Student: How does a minibinder grip a site made largely of loops, where greasy and aromatic side chains lie among arginines and exposed backbone?

Tutor: It must cover nonpolar surface while satisfying the polar groups nearby. That is the problem posed by this DUF4157 domain-containing protein from Paracoccaceae. All structures and binding outcomes here are predicted, not measured.

Student: The target is: MGRAAALLVLVILTACARPLSEGEAGFARALFGESIDTARMGVARDIGLLPPPPPPPAWELRRARVSPDACRRDRPRKGRRPPAAFVLGSRIHYLGEDYTADSLPLWPRYWRLPHALLLAHELTHVWQWQNRRITGYAPWKAALESWRKVDPYHYEIAPGRPFLSYGFEQQAAMVQDYVCLRLLRPADPKLDELRAVLAPALPLQRFEALFPRGR

The starting binder is: MTEEELREIAEEFERELRRRGLPNARVKDYEEVTTEDGVRLVALYVYNGDDDDDDDDPEVYFARLDSPPRR

Modelled complex:
Amino acid sequence: MGRAAALLVLVILTACARPLSEGEAGFARALFGESIDTARMGVARDIGLLPPPPPPPAWELRRARVSPDACRRDRPRKGRRPPAAFVLGSRIHYLGEDYTADSLPLWPRYWRLPHALLLAHELTHVWQWQNRRITGYAPWKAALESWRKVDPYHYEIAPGRPFLSYGFEQQAAMVQDYVCLRLLRPADPKLDELRAVLAPALPLQRFEALFPRGR
Amino acid sequence: MTEEELREIAEEFERELRRRGLPNARVKDYEEVTTEDGVRLVALYVYNGDDDDDDDDPEVYFARLDSPPRR
């Protein structure tokens, strides 16, 4: 195995992922501050062994309405569904049509809700990896957690229980729900409950300055 | 908001999308939406295709109407 073969493998791996867009990086820094290194991150489609795909076709979408149940997790999950994305190290892999060339163009002024929520979820896994000395994260621990639980995303906030004591998928679901509630349901008392859990671990002030609760 | 104000937001958004490398993006529709908690949004329905026969569902963007002034 010569140096030319090693260089070819390295080039192929870097050609299969793109950096975060300006909007995606801004979103990440608004939620995680300096605790996430966005310059090391990449985004890939599927397993990331193929060239970046062509621009995706437009999705079919029902006319947007903001449901009264938006941001709620009050129903137990039934059966298994394939994930929309997964994280390997500092790379986010979007499966199928969830991949886009830029998930948050024109952030923070304009945003797409499903993409913002999914990115918040996956960014939490990148954050867990990059800070694994503190979080204890490993991909195999997260995979085992998800495999063993009927609904690994379900959480119940307990007073005084620290953020890092929740499961890895619970932590990601909490951040995702925080974003959803902050954007759409700022009067929901769950937002304050989530903030109390998240704020000791995450520097939320920048995100909150972008989306103030008043008015 | 007035229809004129909403149209101005939609036209500005469309220009920004096209400037950002989506030259075929079109805002085909827009509406004011208010959440249960009173958050006022504009929903912007964007098609990004070259073809009038491409009637796939639009991508939906939101902007809060009470957001801080843009720079």

What does E16->W/D57->H do to the binder?

Tutor: Helix residue E16 rests on target L106, while loop residue D57 grazes target A58, W59 and R62. Predicted affinity falls sharply. No reliable complex emerges, so neither substitution can be singled out.

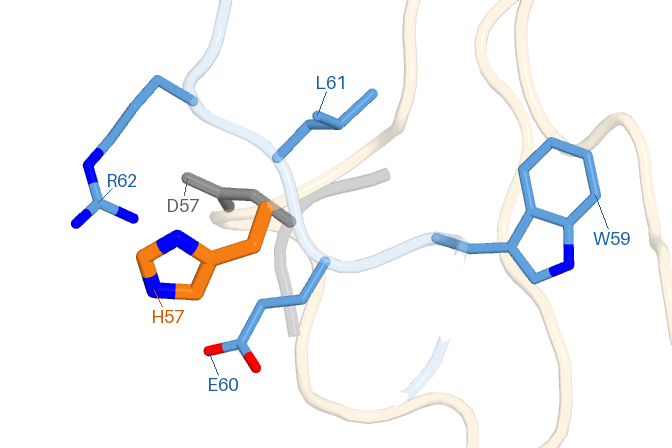
D57->H near target W59 and R62, with the old side chain gray, the new orange and target residues blue. Here and below, any dashes link polar atoms that lie close in one sampled model; only those that persist from model to model count as bonds in the text.

Student: And E31->F/R64->N?

Tutor: E31 skims target A64; R64 contacts target F211 and hydrogen-bonds to the P212 backbone. Predicted affinity is about level, so the start remains the running best. F31 finds no lasting partner, while N64 keeps F211 and bonds to target W111, perhaps trading one hydrogen bond for another.

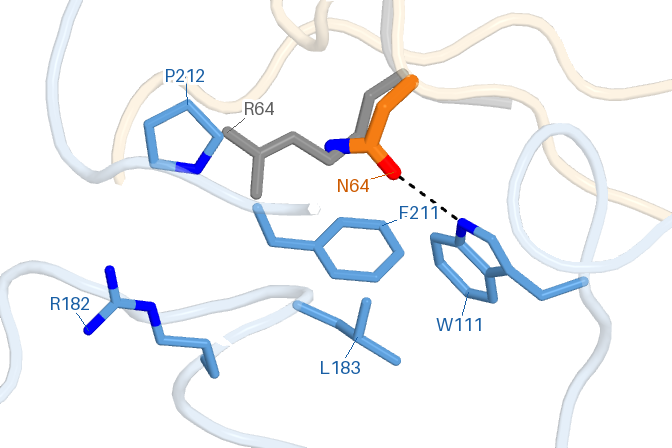
R64->N near target W111, F211 and P212.

Student: What about D57->S/E59->L?

Tutor: D57 is peripheral, but E59, on the third strand, forms a salt bridge with target R112. The variant is predicted to bind more weakly. S57 makes no steady contact and L59 only brushes R112, so a looser hold on that arginine may contribute.

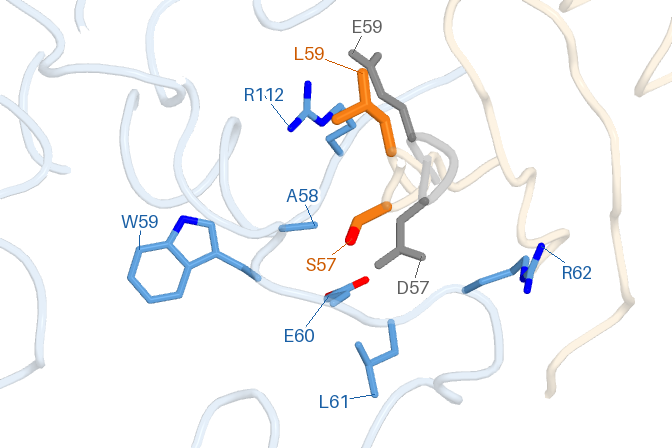
D57->S/E59->L near target W59, R62 and R112.

Student: How does D29->R/Y61->I fare?

Tutor: D29 has no steady partner, whereas third-strand Y61 nestles against target P105, W111 and R112. The pair is expected to reduce affinity greatly. No credible pose remains; plausibly, isoleucine cannot replace a flat ring against these side chains.

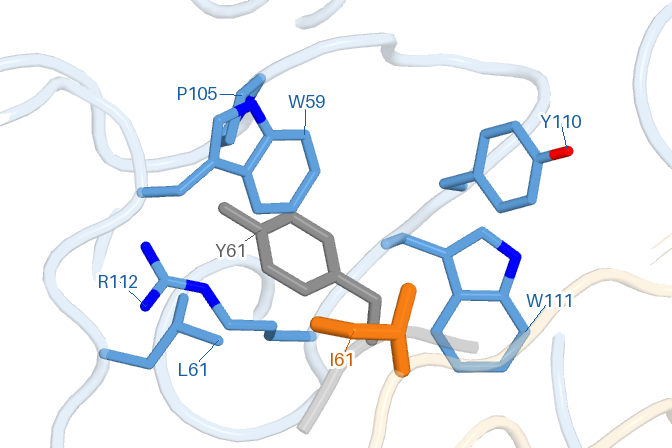
Y61->I near target P105, W111 and R112.

Student: And Y45->L/F62->I?

Tutor: Y45 touches target A64 and bonds to its backbone. F62 contacts target W111 and L113, pairing backbones with W111. Binding is predicted to weaken severely, with no dependable complex to show which ring matters more.

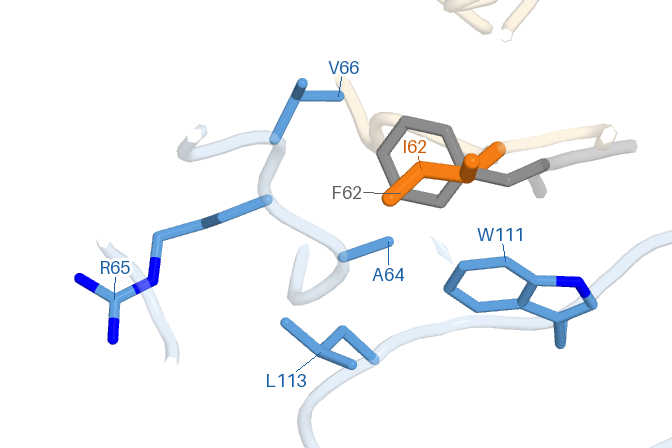
F62->I near target V66, W111 and L113.

Student: What happens with E59->K/Y61->W?

Tutor: This replaces the bridge to target R112 and the ring beside it. Predicted affinity hardly moves. K59 lies against R112 despite their like charges, and W61 keeps tyrosine's partners while adding target Y110. Either the bridge is dispensable or the larger ring compensates.

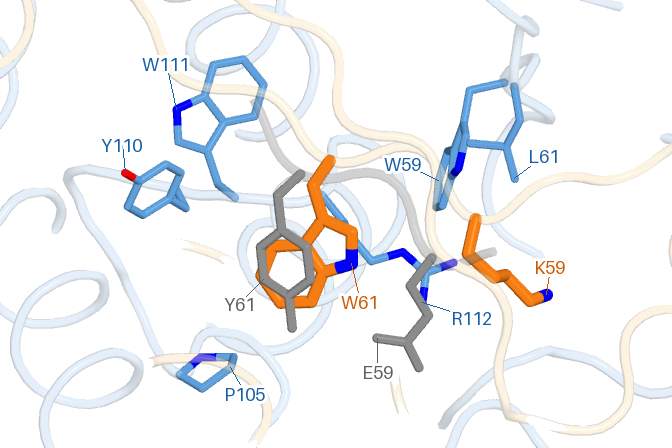
E59->K/Y61->W near target P105, Y110, W111 and R112.

Student: And T35->V/E59->P?

Tutor: First-strand T35 hydrogen-bonds to the backbone of target L184, and E59 pairs with target R112. Predicted affinity falls. V35, lacking a hydroxyl, scarcely reaches L184, and P59 shifts to target W59 and E60. Binder D37 also loses its bonds to the target backbone, so missing hydrogen bonds are a likely cost.

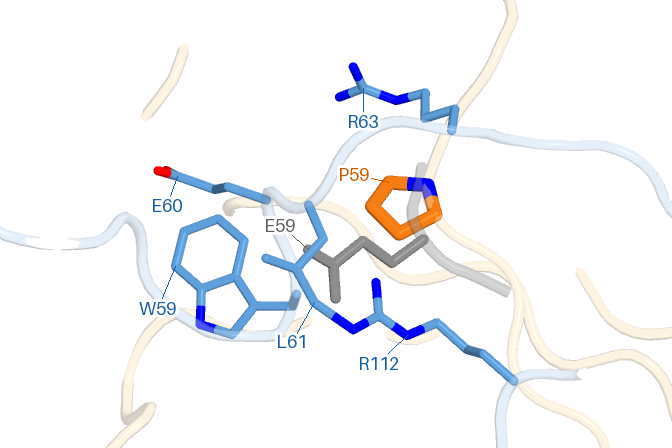
E59->P near target W59, E60 and R112.

Student: What of D29->E/Y61->L?

Tutor: D29 holds nothing steadily, while Y61 sits against target P105, W111 and R112. This variant is predicted to bind far more weakly, without a convincing pose. Since D29->E is mild, suspicion falls on the lost ring.

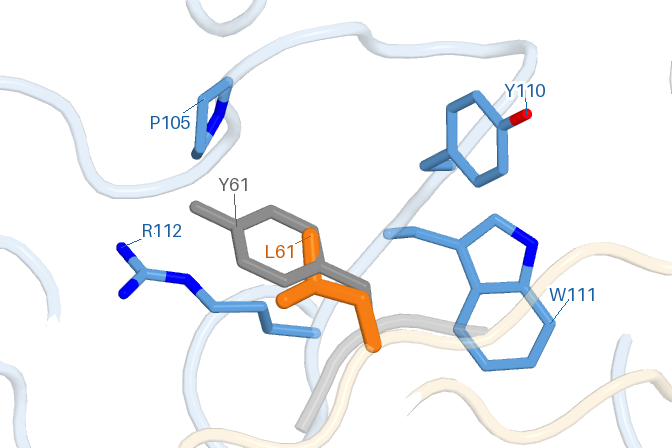
Y61->L near target P105, W111 and R112.

Student: And E31->W/S67->E?

Tutor: E31 lightly touches target A64, and loop residue S67 has no regular contact. The pair is expected to reduce affinity. W31 meets target R62, and E67 grazes target R109, L210 and F211; these contacts do not explain the decline.

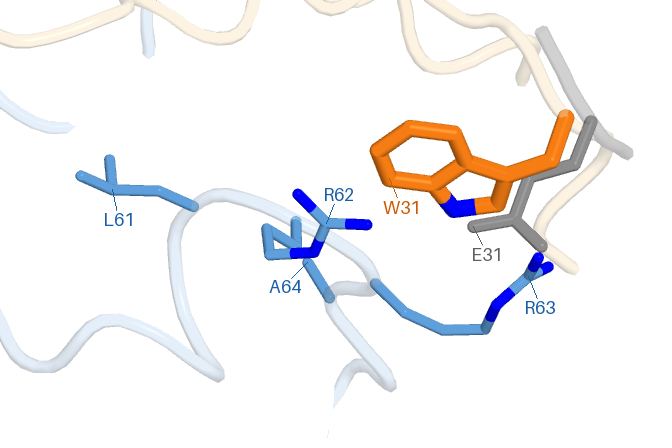
E31->W near target R62 and A64.

Student: How about L44->G/S67->E?

Tutor: Second-strand L44 leans on target Y110, while S67 is unengaged. Predicted affinity falls steeply, and no trustworthy complex forms. Glycine removes nonpolar contact and may loosen the strand, though S67->E could share the blame.

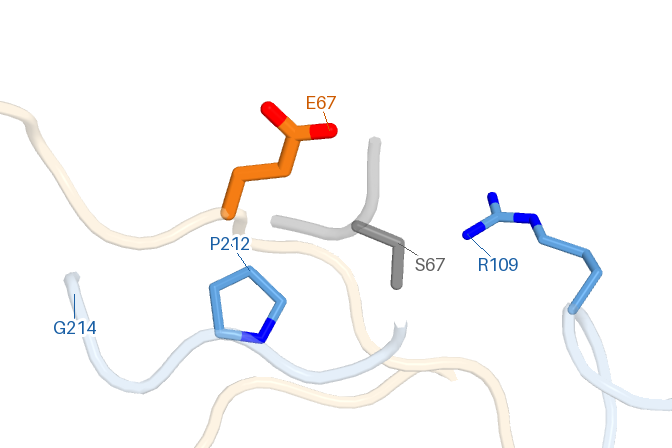
S67->E near target R109 and P212, with the variant laid onto the earlier design's pose.

Student: And L22->D/E36->P?

Tutor: Both sit in loops: L22 has no steady target contact, and E36 forms a salt bridge with target R185. Predicted affinity rises, making this the running best. P36 fits against target P68 and R185, and binder D37 gains target P186. Proline may stiffen the loop in a useful shape, but its effect is not separated from that of D22, which stays unengaged.

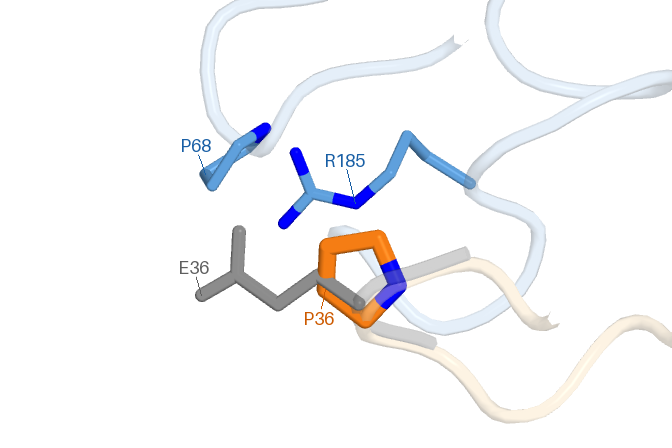
E36->P near target P68 and R185.

Student: From there, what does D37->Q/Y45->S do?

Tutor: D37 pairs with target R185 and bonds to the backbone of A187 and D188; Y45 now only skims target A64. The pair is predicted to weaken binding greatly, leaving no reliable pose. Longer, neutral glutamine probably fits that loop poorly, although losing tyrosine may also matter.

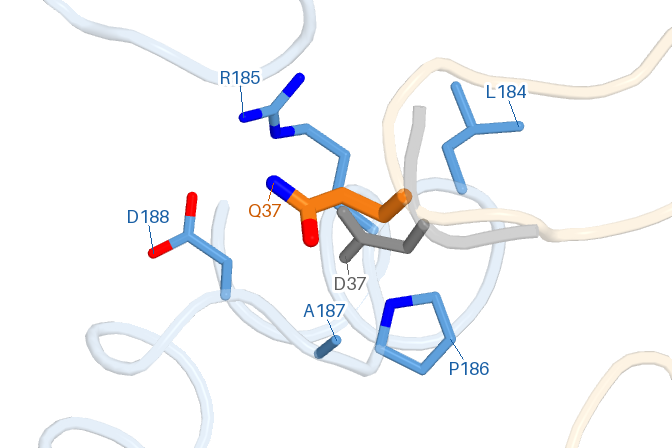
D37->Q near target R185, A187 and D188.

Student: And Y61->R/R64->P?

Tutor: Y61 contacts target P105, W111 and R112, while R64 touches target F211 and bonds to R109 and P212. Predicted affinity falls drastically, with no settled complex. Arginine may repel R112, and proline removes a backbone hydrogen-bond donor from the strand.

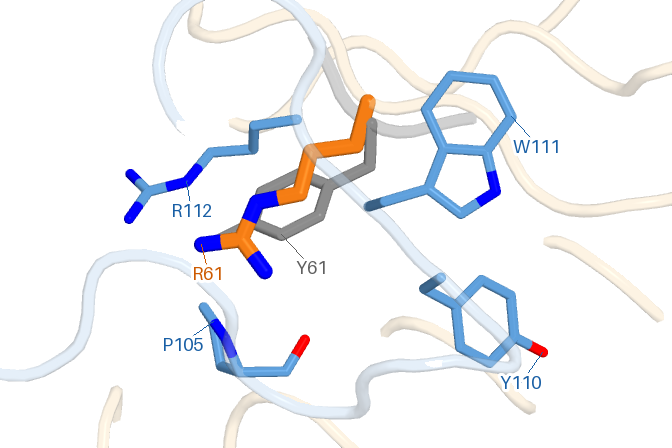
Y61->R near target W111 and R112, with the variant laid onto the earlier design's pose.

Student: What about F62->L/A63->G?

Tutor: F62 now lies against target V66, W111 and L113, and A63 against target R109 and Y110. The variant is predicted to bind more tightly and becomes the running best. L62 retains V66, W111 and the backbone pairing, G63 makes only glancing contact, and binder R64 gains a bond to the target's L183 backbone. Smaller side chains may let the strand settle differently, but neither earns credit alone.

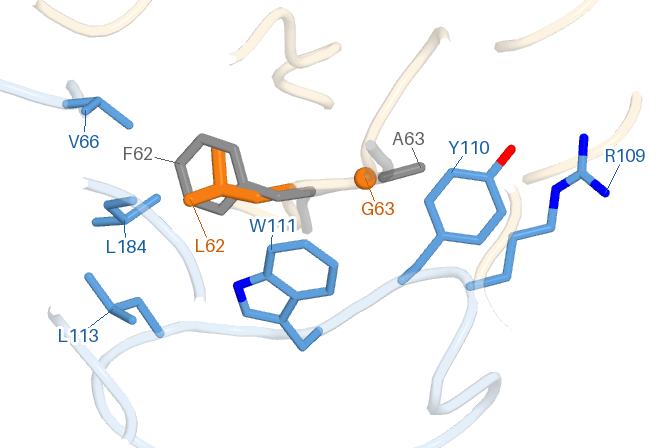
F62->L/A63->G near target V66, Y110 and W111.

Student: And E4->D/N48->D?

Tutor: Neither E4, in the helix, nor N48, on the second strand, steadily meets the target. Predicted affinity is essentially unchanged, probably because the aspartates find no partners either.

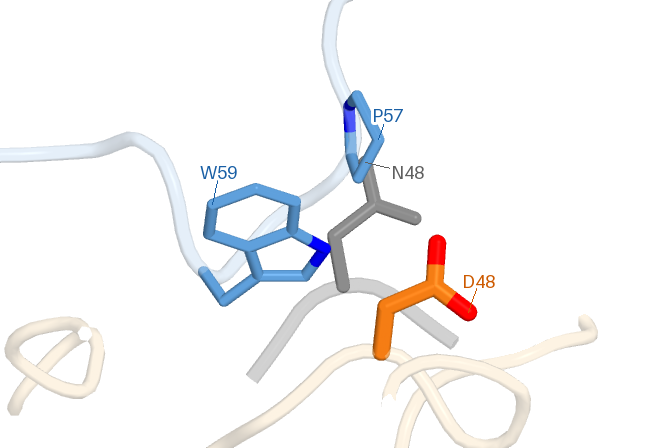
N48->D near target P57 and W59.

Student: How does E59->D/Y61->F compare?

Tutor: E59 bridges to target R112, and Y61 contacts target P105, W111 and R112. Predicted binding stays about the same. D59 and F61 preserve those contacts, suggesting that tyrosine's hydroxyl adds little.

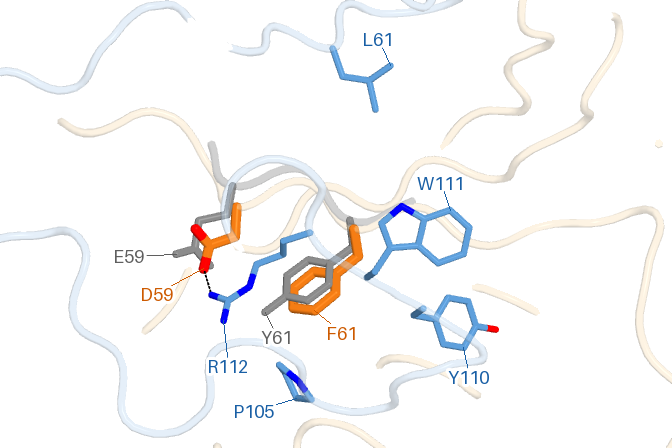
E59->D/Y61->F near target P105, W111 and R112.

Student: And D56->N/Y61->I?

Tutor: Loop residue D56 lacks a steady partner; Y61 has its usual ones. The pair is expected to reduce affinity sharply. N56 remains unengaged, while I61 touches target Y110 and R112 but loses P105 and W111. Binder D37 and R64 also lose bonds to the target backbone, suggesting that the ring helps seat the wider interface.

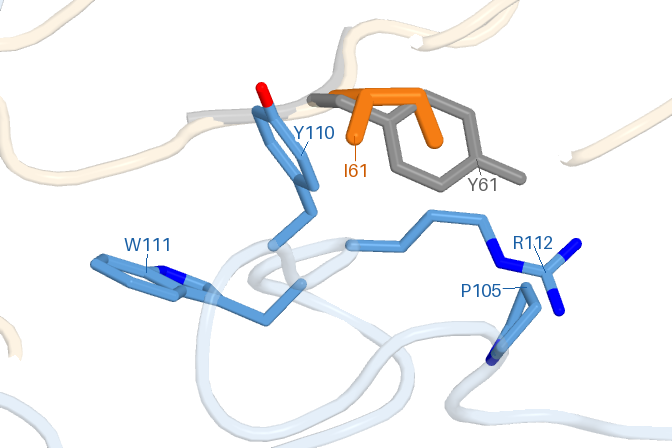
Y61->I near target P105, Y110, W111 and R112.

Student: What does N48->D/D57->T do?

Tutor: Neither residue holds the target in the running best. Predicted affinity barely changes, consistent with the replacements also making no lasting contact.

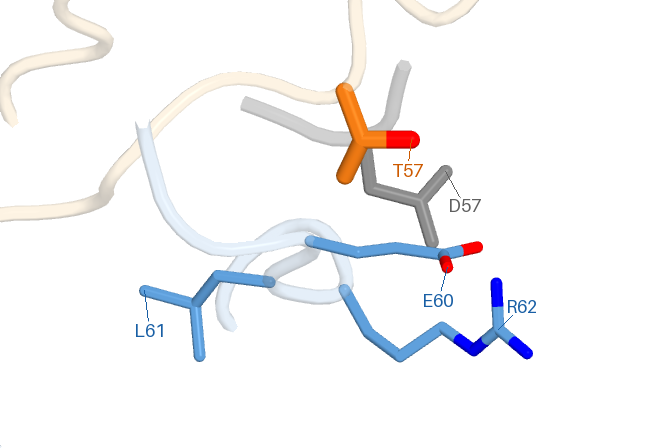
D57->T near target E60, L61 and R62.

Student: Which design is best overall?

Tutor: The one carrying L22->D/E36->P/F62->L/A63->G, predicted to bind far more tightly than the start, with a confidently modelled interface: MTEEELREIAEEFERELRRRGDPNARVKDYEEVTTPDGVRLVALYVYNGDDDDDDDDPEVYLGRLDSPPRR

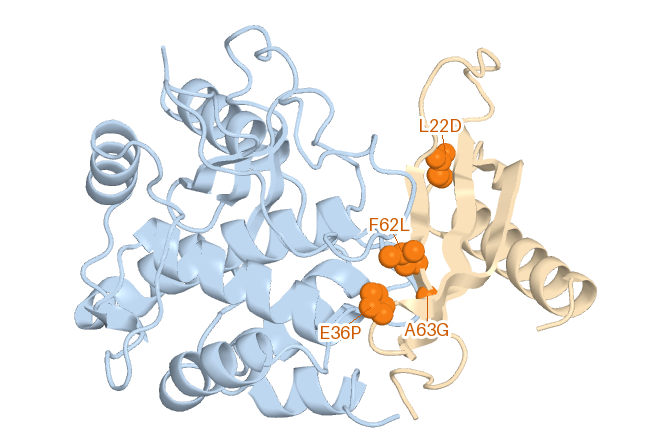
The final complex, with the target pale blue, the binder pale orange and side chains that differ from the start as orange spheres.

Student: So what does this target want from a binder?

Tutor: The predictions favor an aromatic ring at binder position 61 against target P105, W111 and R112; tyrosine, phenylalanine and tryptophan all appear to serve. Beside it, they favor leucine at 62, pairing backbones with W111, together with glycine at 63. Position 59 appears to accept either charge while it contacts R112, though lysine is seen only alongside W61.

At the target's 184–188 stretch, they favor binder T35, P36 and D37, supplying a hydroxyl, a rigid turn and a short acid, with P36 seen only alongside D22. Binder F13 and L44 cover target Y110, Y45 meets target A64, and a polar residue at 64 adds hydrogen bonds.

The predictions argue most consistently against nonaromatic residues at 61. With less certainty, because substitutions come paired, they also disfavor replacing T35, D37, L44 or Y45, or putting proline into the third strand.